# Reading the interface between a minibinder and a hydrogenase maturation protease

The starting design is a 63-residue minibinder that lays two helices against a bacterial hydrogenase maturation protease. All structures and binding outcomes here come from computation, and none has been measured.

Target: MIAVVACGNPNRSDDGAGLAVLQLLKTRRLGQDPDVRLLDAGTDGMAAMFAARGCRTLIIIDACRSGSAPGAIFEVPGSELTQRYEPGLNLHDFRWDHALFAGKSIFREAFPDDIVVFLIEAKQFDLGLSLSDAVSGAVSKATDRIEGIVQIRLSCMSRG

Starting design: QELTPEQLKSIMIRFLNYFKNNPNKEEKEEIVEDFKEVAKENGFDDDEEIRKLLEELYKYVRR

This is the structural model for those sequences.
């Protein structure tokens, strides 16, 4: 089982980038594969954590603001982005980075070891339903890249 | 990747609230057993707050 989880608030302009990628992936052949789980987690880390439980691979798609050019795509192993969960800091927020920590801690071997995080550099997060042009272009590129990763992972599963 | 008692308590509270709001969630018993095993493996099974949270979580297994 491969989980592909979109994160972000689509009412905040480029923060909808992950969902846009997920929607394009649903139109691809992998969108009908019983070994592929596509989930829109929004800003809900609990949903992301449960979607990943029992999977071999987790792919997370989110937007970021890092000071890079809008539309830049970062493909990062999840182990490099895992933050320690700090009690009290996240009473009202529990997002995918906290979910990675909690999922690894509680579910142990039932949580995937193969984690890839795609971050798309946002232009802006103002209220709005539209992606910027740079992020729209990045969505198409990220979709193609993630499809290739999923196809490679699926071929490895069928050999076992 | 060393889990602290405070981190475990925070995660347990998140799951407790999730189960309150999702009473039909499947696999609750397996998840509560995971918490029990994690608490024991880390040496937290004699912490009173963790024991109380486990008791609270078990109430949702039967509902």
């Amino acid at each position: 089982m491969i989980a592909v989880v979109a994160c972000g608030n689509p009412n905040r302009s480029d923060d909808g980038a992950g969902l846009a990628v997920l929607q394009l992936l649903k139109t691809r052949r992998l969108g009908q594969d019983p070994d592929v789980r596509l989930l829109d987690a929004g800003t809900d880390g609990m949903a992301a954590m449960f979607a990943a439980r029992g999977c071999r691979t987790l792919i997370i798609i989110d937007a970021c603001r890092s000071g890079s050019a809008p539309g830049a795509i970062f493909e990062v192993p999840g182990s490099e982005l895992t933050q320690r969960y700090e009690p009290g800091l996240n009473l009202h927020d529990f997002r995918w980075d906290h979910a990675l920590f909690a999922g690894k801690s509680i579910f142990r071997e039932a949580f995937p070891d193969d984690i890839v995080v795609f971050l798309i550099e946002a232009k802006q997060f103002d209220l709005g339903l539209s992606l910027s042009d740079a992020v729209s272009g990045a969505v198409s590129k990220a979709t193609d890249r993630i499809e290739g990763i999923v196809q490679i992972r699926l071929s490895c599963m069928s050999r076992g | 990747q060393e889990l602290t008692p405070e981190q475990l308590k925070s995660i347990m509270i998140r799951f407790l609230n999730y189960f309150k709001n999702n009473p039909n969630k499947e696999e609750k018993e397996e998840i509560v057993e995971d918490f029990k095993e994690v608490a024991k493996e880390n040496g937290f099974d004699d912490d009173e707050e963790i024991r109380k949270l486990l008791e609270e979580l078990y109430k949702y297994v039967r509902r």

Binder helix 1 runs from the target loop around Y85 and P87 to a hydrophobic patch that includes M46, F50, I106 and F107. Helix 2 shares that patch and turns acidic side chains toward the target's R53 and R108.

Each step makes substitutions in the binder and compares the result with the baseline, the best design so far.

## The N-terminal edge and the hydrophobic patch

Step 1. Is L3→E + E6→M expected to be affinity-enhancing or affinity-reducing?

Prediction: strongly reducing. In the baseline, L3 rests against target F101 and E6 against target P87, but the variant cannot be placed reliably. A charge beside the phenylalanine ring may be costly, though either substitution could be responsible.

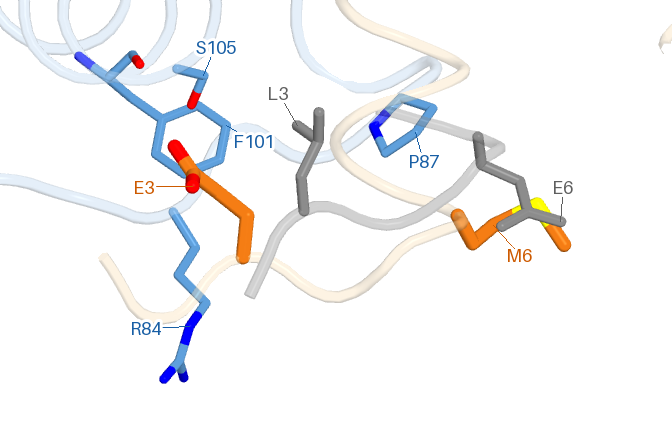
L3→E + E6→M laid onto the baseline pose near target R84, P87, F101 and S105, with old side chains gray, new ones orange and target residues blue. Dashes in these pictures mark polar contacts in a single prediction; the description keeps to bonds found in a majority of the models.

Step 2. Would I31→V + E41→D be considered an affinity-maturing change?

Prediction: no, affinity stays about flat. Valine still meets target F50 and F107, and aspartate still pairs with target R108, so the shorter side chains appear to do the same jobs. Binder E27 gains contact with F50 while D34 loses its salt bridge to R108. Neither substitution is kept.

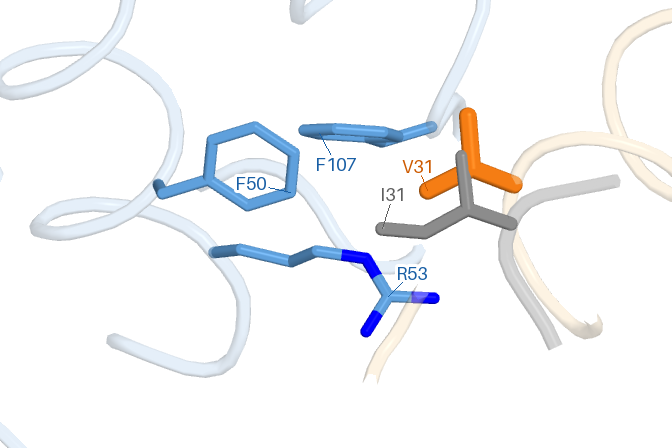
I31→V beside target F50, R53 and F107.

Step 3. Hypothetically, would L8→V + F15→L make this binder worse at binding the target or better?

Prediction: much worse, with no dependable pose. L8 only grazes target I106, whereas F15 nestles among target M46, M49, F50 and F107. Losing that ring is a plausible cause, although shrinking L8 could also disturb the binder's fold.

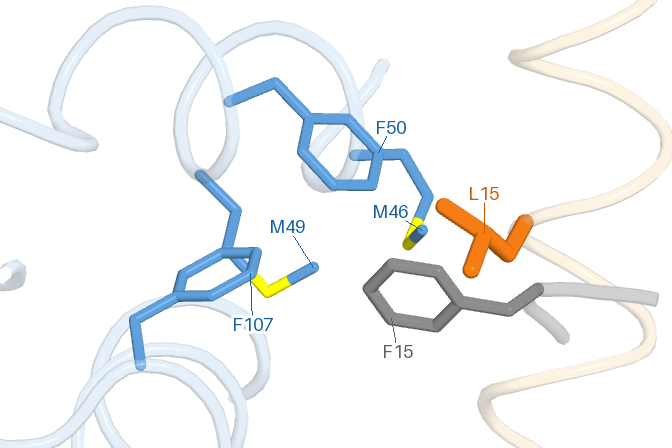
F15→L among target M46, M49, F50 and F107.

## Helix 2 and the target's arginines

Step 4. Is D34→S + E41→K expected to enhance affinity or reduce it?

Prediction: reduce it sharply. Serine gives up D34's salt bridges to target R53 and R108 and merely brushes target I106. Lysine puts a positive charge beside R108, where E41 offers a negative one, and binder V38 also loses touch with that arginine. Lost attraction and added repulsion probably combine.

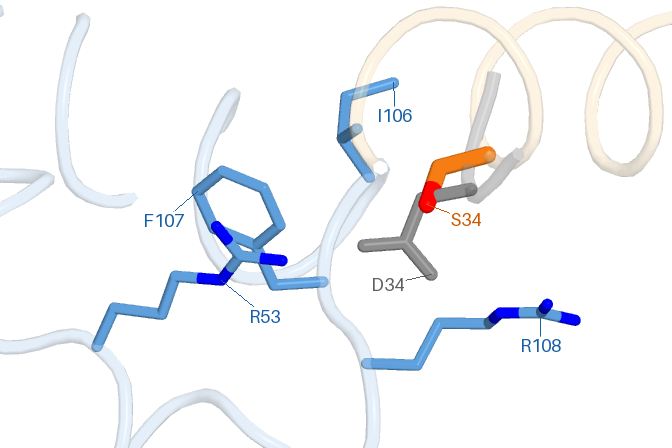
D34→S near target R53, I106, F107 and R108.

Step 5. Would L8→A + E27→V count as affinity-maturing?

Prediction: no, it erodes affinity badly, and the binder's placement becomes uncertain. Valine cannot reproduce E27's salt bridge to target R53. L8, despite its marginal target contact, again shrinks in a variant that fares poorly, so it remains a suspect too.

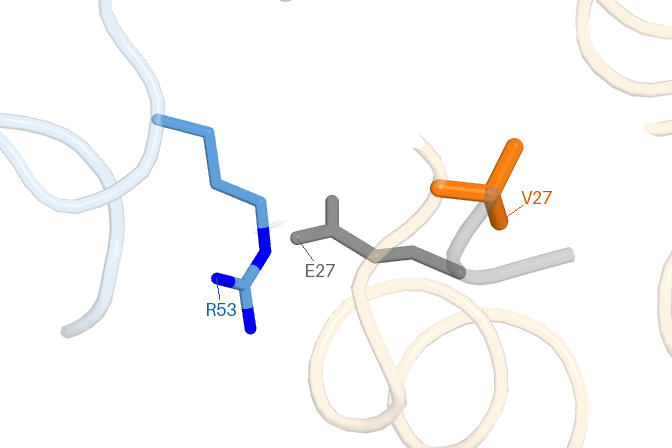
E27→V beside target R53.

Step 6. Would K25→E + I31→M make binding worse or better?

Prediction: far worse. K25 lies against target F50, while glutamate finds no lasting partner. Methionine keeps I31's contacts with target F50 and F107, and binder D34 loses its bridge to target R108. That bridge also disappears in step 2 without an overall penalty, so it is unlikely to be the whole explanation.

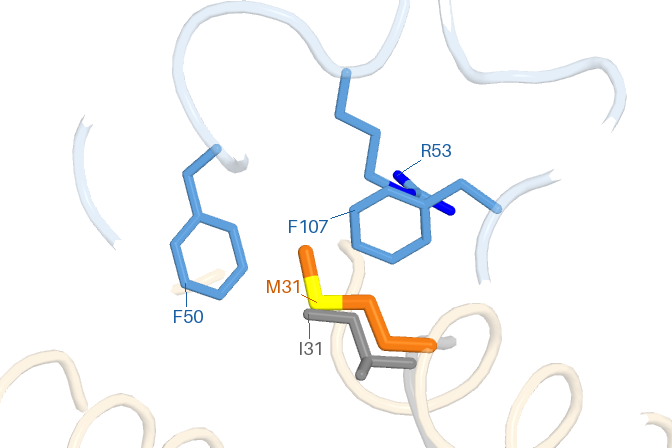
I31→M near target F50, R53 and F107.

## Along helix 1 and across to helix 2

Step 7. Is L3→M + I11→F expected to raise affinity or lower it?

Prediction: lower it greatly. Phenylalanine retains I11's contacts with target Y85, A102 and I106 and adds F94 and F101. Methionine moves from L3's partner, F101, to target S105 and I106, and binder E37 loses its bridge to target R108. Touching more residues need not mean fitting better, and the ring may crowd this site.

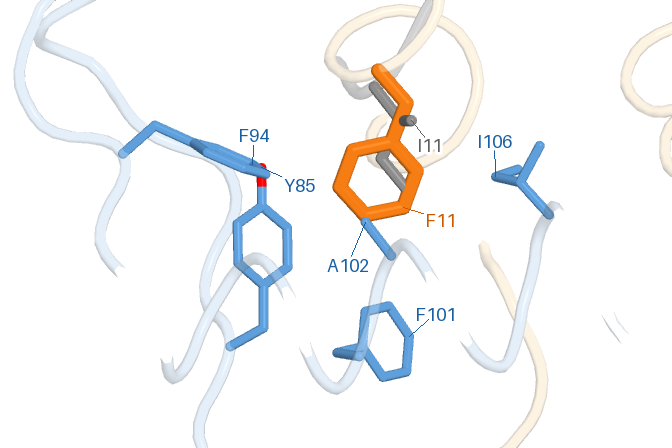
I11→F among target Y85, F94, F101, A102 and I106.

Step 8. Would R14→Y + D34→E mature affinity?

Prediction: no, it erodes affinity. R14 hydrogen-bonds to the backbone of target N90 and L91, as its branched, donor-rich tip allows. Tyrosine keeps the N90 bond and stays against L91 and F94, but loses the L91 bond and contact with target M46. Glutamate at 34 pairs with target R108 but lets go of R53. Either loss could matter.

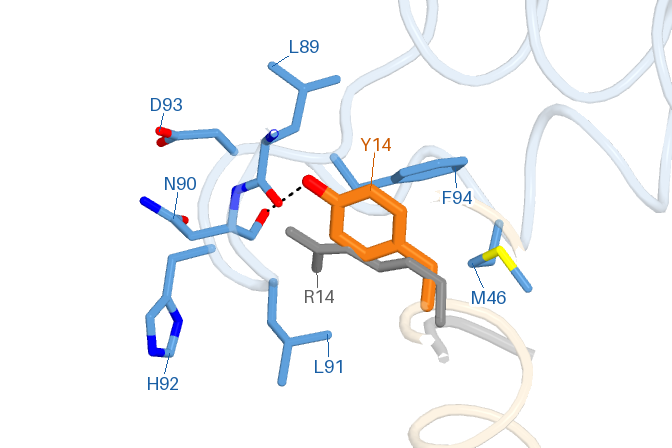
R14→Y beside target M46 and the stretch from L89 to F94.

Step 9. Hypothetically, would Q1→Y + V38→Q leave the binder worse at binding or better?

Prediction: much worse, and no convincing complex emerges. Q1 has no persistent partner in this baseline, while V38 sits against target I106 and R108. A polar amide may suit that spot less well than a compact hydrophobic group, though the tyrosine's effect cannot be separated out.

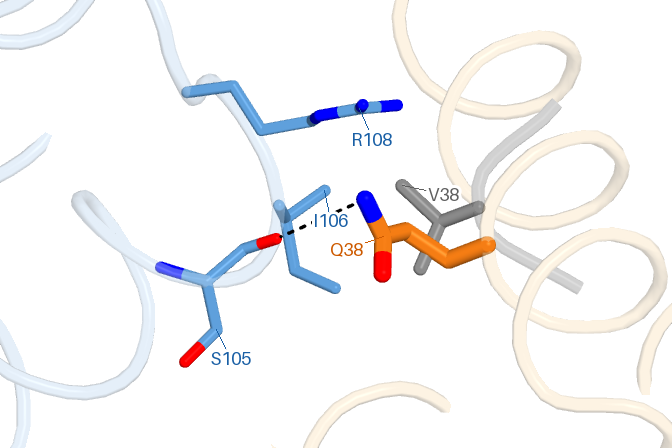
V38→Q near target S105, I106 and R108.

Step 10. Is Q7→V + I31→W expected to be enhancing or reducing?

Prediction: reducing. Valine touches target Y85, P87 and F101 but cannot make Q7's hydrogen bond to the Y85 backbone. Tryptophan adds target R53 to I31's partners, while binder L3 parts from F101 and K25 from target F50. The missing bond and the added bulk are both reasonable explanations.

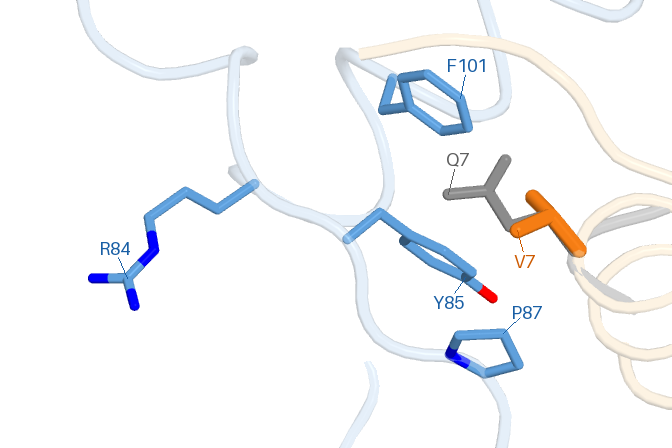
Q7→V near target R84, Y85, P87 and F101.

## The aromatic face of the interface

Step 11. Would I11→Y + Y18→F be an affinity-maturing change?

Prediction: no, affinity falls. Tyrosine at 11 gains target F94 and F101 but loses Y85, and binder L3 comes away from F101. F18 preserves Y18's contacts with target M46 and F50. Together with step 7, this suggests that a ring fits poorly at 11, although neither step tests it alone.

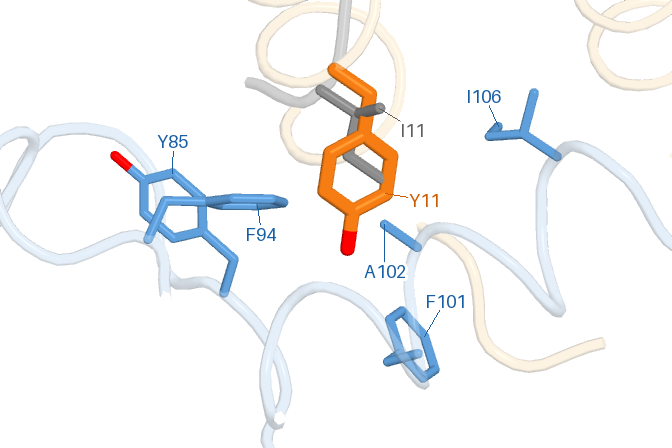
I11→Y among target Y85, F94, F101, A102 and I106.

Step 12. Would E6→Q + F15→M make this a worse binder or a better one?

Prediction: worse. Q6 does not hold E6's contact with target P87. Methionine at 15 reaches target M46 and F50 but misses M49 and F107. As with leucine in step 3, a side chain without the broad ring may fill this hollow incompletely.

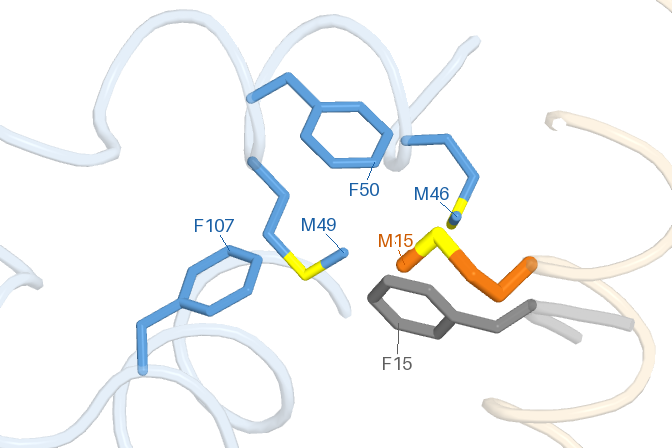
F15→M among target M46, M49, F50 and F107.

Step 13. Is E27→L + E41→D expected to strengthen binding or weaken it?

Prediction: weaken it severely, leaving the pose unresolved. In the baseline these glutamates pair with target R53 and R108, respectively. Since D41 is tolerated alongside V31 in step 2, suspicion falls on L27, which, like valine in step 5, removes an acid facing R53.

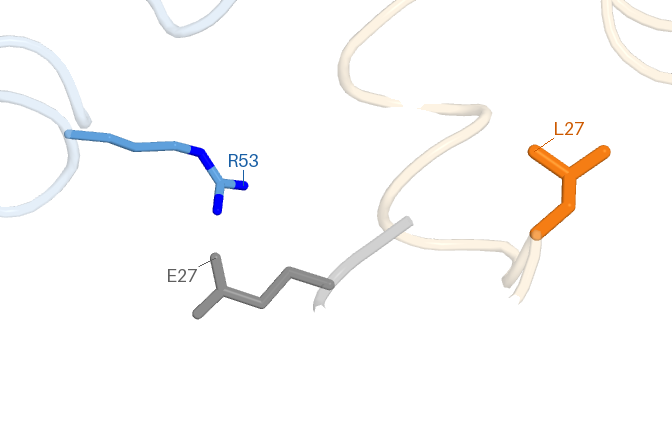
E27→L laid onto the baseline pose beside target R53.

Step 14. Would Y18→I + E41→F be considered affinity-maturing?

Prediction: no, affinity drops steeply, and the model offers no trustworthy arrangement. The pair removes both the ring that covers target M46 and F50 and an acid that engages target R108. Either could account for the drop.

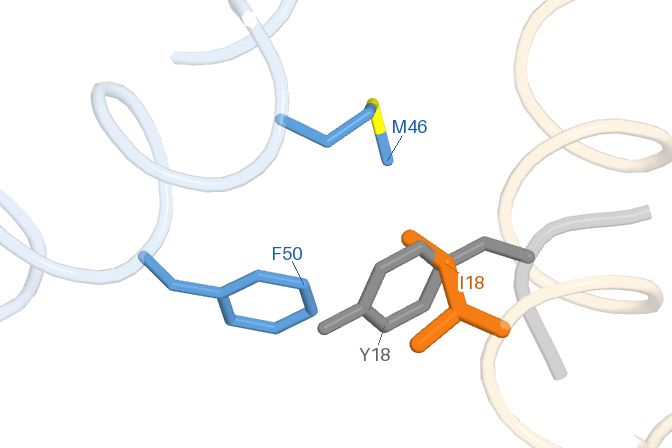
Y18→I beside target M46 and F50.

Step 15. Hypothetically, would I11→V + E30→D worsen binding or improve it?

Prediction: worsen it. The binder shifts, and V11 trades target Y85 and A102 for M46 and F50 while keeping I106. D30 hardly reaches target R53, E30's salt-bridge partner. Binder Q1, L3 and L8 pick up contacts, but Q7 loses target F101, R14 its bond to target N90, and F15 its hold on M46. The longer originals may help keep the helices in register.

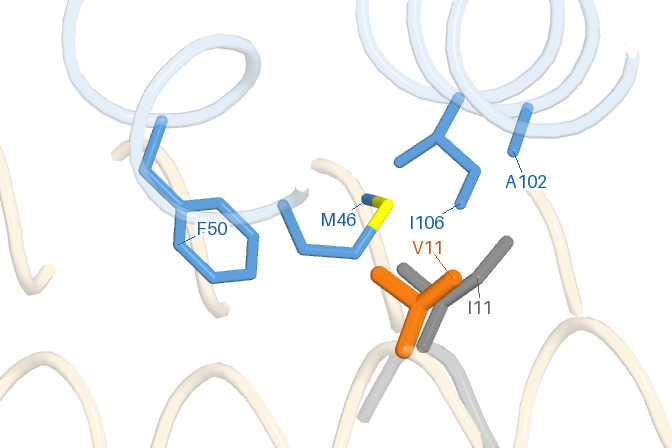
I11→V near target M46, F50, A102 and I106, with the old binder laid onto the new pose.

## The polar rim and the binder's loops

Step 16. Is K25→R + D34→E expected to be affinity-enhancing or affinity-reducing?

Prediction: reducing. Arginine preserves the contact with target F50, and binder S10 gains a hydrogen bond to target Y85. However, E34 bridges only to target R53, and binder E37 loses target R108. Here and in step 8, glutamate engages one arginine or the other, hinting that aspartate fits between them better.

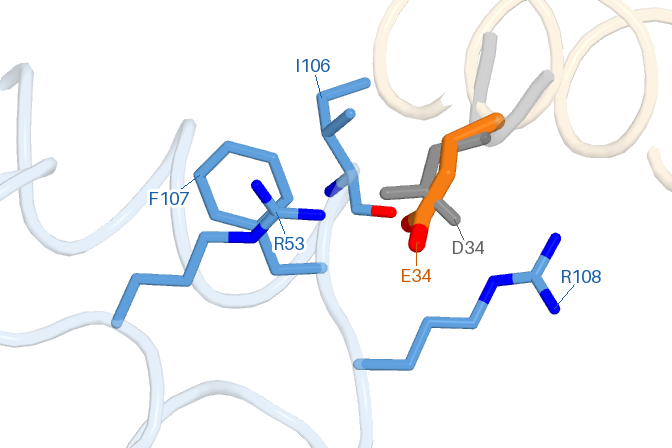
D34→E near target R53, I106, F107 and R108.

Step 17. Would E6→A + S10→D be considered an affinity-maturing change?

Prediction: yes, it matures affinity. Where S10 simply leans on target Y85, aspartate hydrogen-bonds to it and to the backbone of target G88, and also touches P87. A6 retains only a faint contact with P87. The carboxylate's grip on the loop is the likelier source of the gain, though removing the nearby E6 charge may help. Both substitutions enter the baseline.

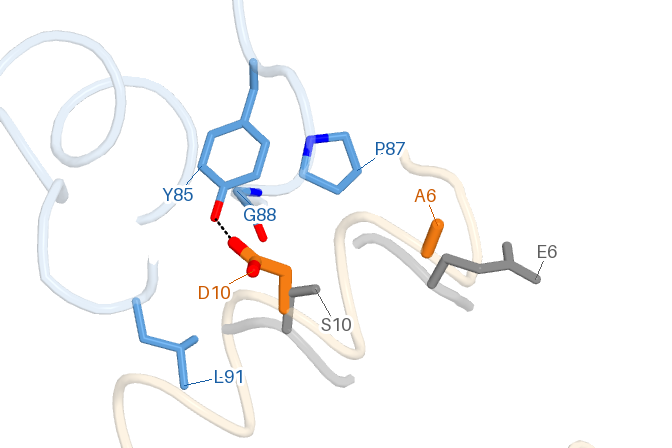
S10→D + E6→A beside target Y85, P87, G88 and L91.

Step 18. Would Q1→S + N22→E make the new baseline worse at binding or better?

Prediction: better. Serine gives up a contact that Q1 makes with target Q83 in this baseline, and neither N22 nor E22 engages the target consistently. The contacts do not explain the gain. Both substitutions are carried forward.

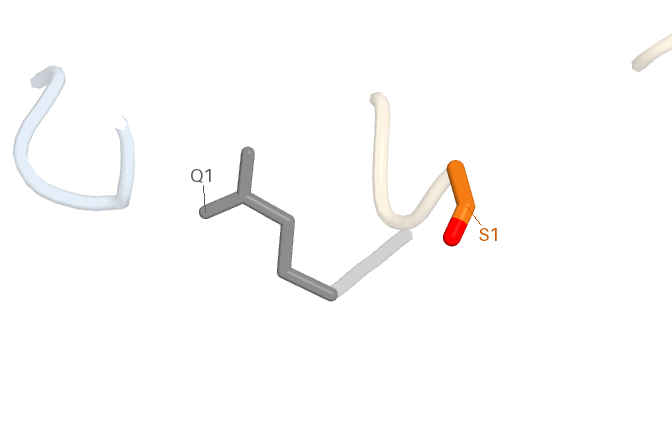
Q1→S, with the old binder laid onto the new pose and no target residue close enough to be drawn.

Step 19. Is Y18→F + F35→M expected to enhance affinity or reduce it?

Prediction: reduce it. F18 still meets target M46 and F50, and M35 still meets target I106, but binder V38 loses I106 and E37 its bridge to target R108. Replacing the ring at 35 may loosen helix 2. F18 also appears in the weaker variant of step 11, so the missing hydroxyl could matter too. The baseline stands.

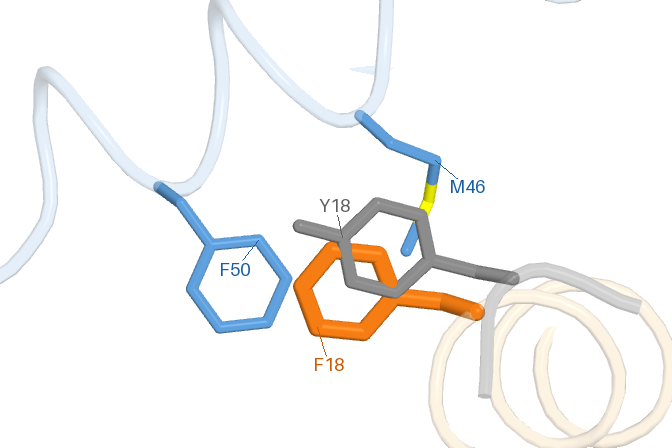
Y18→F beside target M46 and F50.

## What this target wants from a binder

The best design is the one from step 18, carrying Q1→S + E6→A + S10→D + N22→E. It is predicted to bind better than the start, and its interface is modelled with confidence.

Final design: SELTPAQLKDIMIRFLNYFKNEPNKEEKEEIVEDFKEVAKENGFDDDEEIRKLLEELYKYVRR

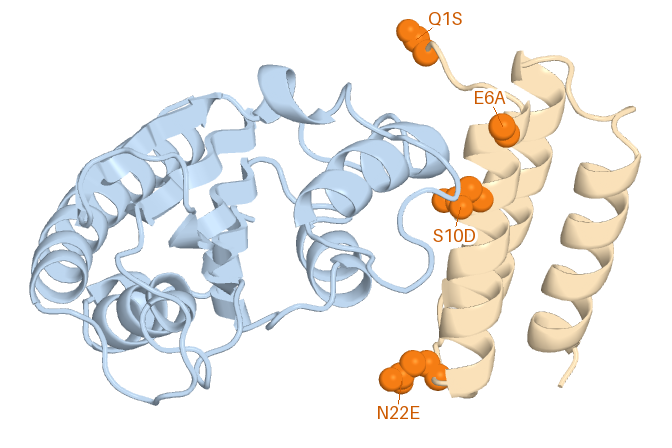
The whole final complex, with the target pale blue, the binder pale orange and the side chains that differ from the start as orange spheres.

Because substitutions come in pairs, preferences at single positions are inferences. At the hydrophobic center, the predictions favor binder F15 and Y18 over target M46 and F50, with F35 and V38 against target I106. Position 11 appears to suit isoleucine, and position 31 a branched aliphatic residue, either isoleucine or valine.

At the target loop from Y85 to L91, they favor hydrogen-bonding side chains: Q7 for the Y85 backbone, D10 (paired with A6) for Y85 and G88, and R14 for Y85 and the N90 backbone. Binder L3 covers target F101 nearby.

Along helix 2, they favor acids, with E27 and E30 facing target R53, and D34, E37 and E41 facing target R108. In the final model, E27 touches R53 without a salt bridge, and D34 bridges only to R108.

The predictions argue against rings at 11, non-aromatic residues at 15, larger side chains at 31, shrinking L8, and replacing the helix 2 acids with neutral or positive residues.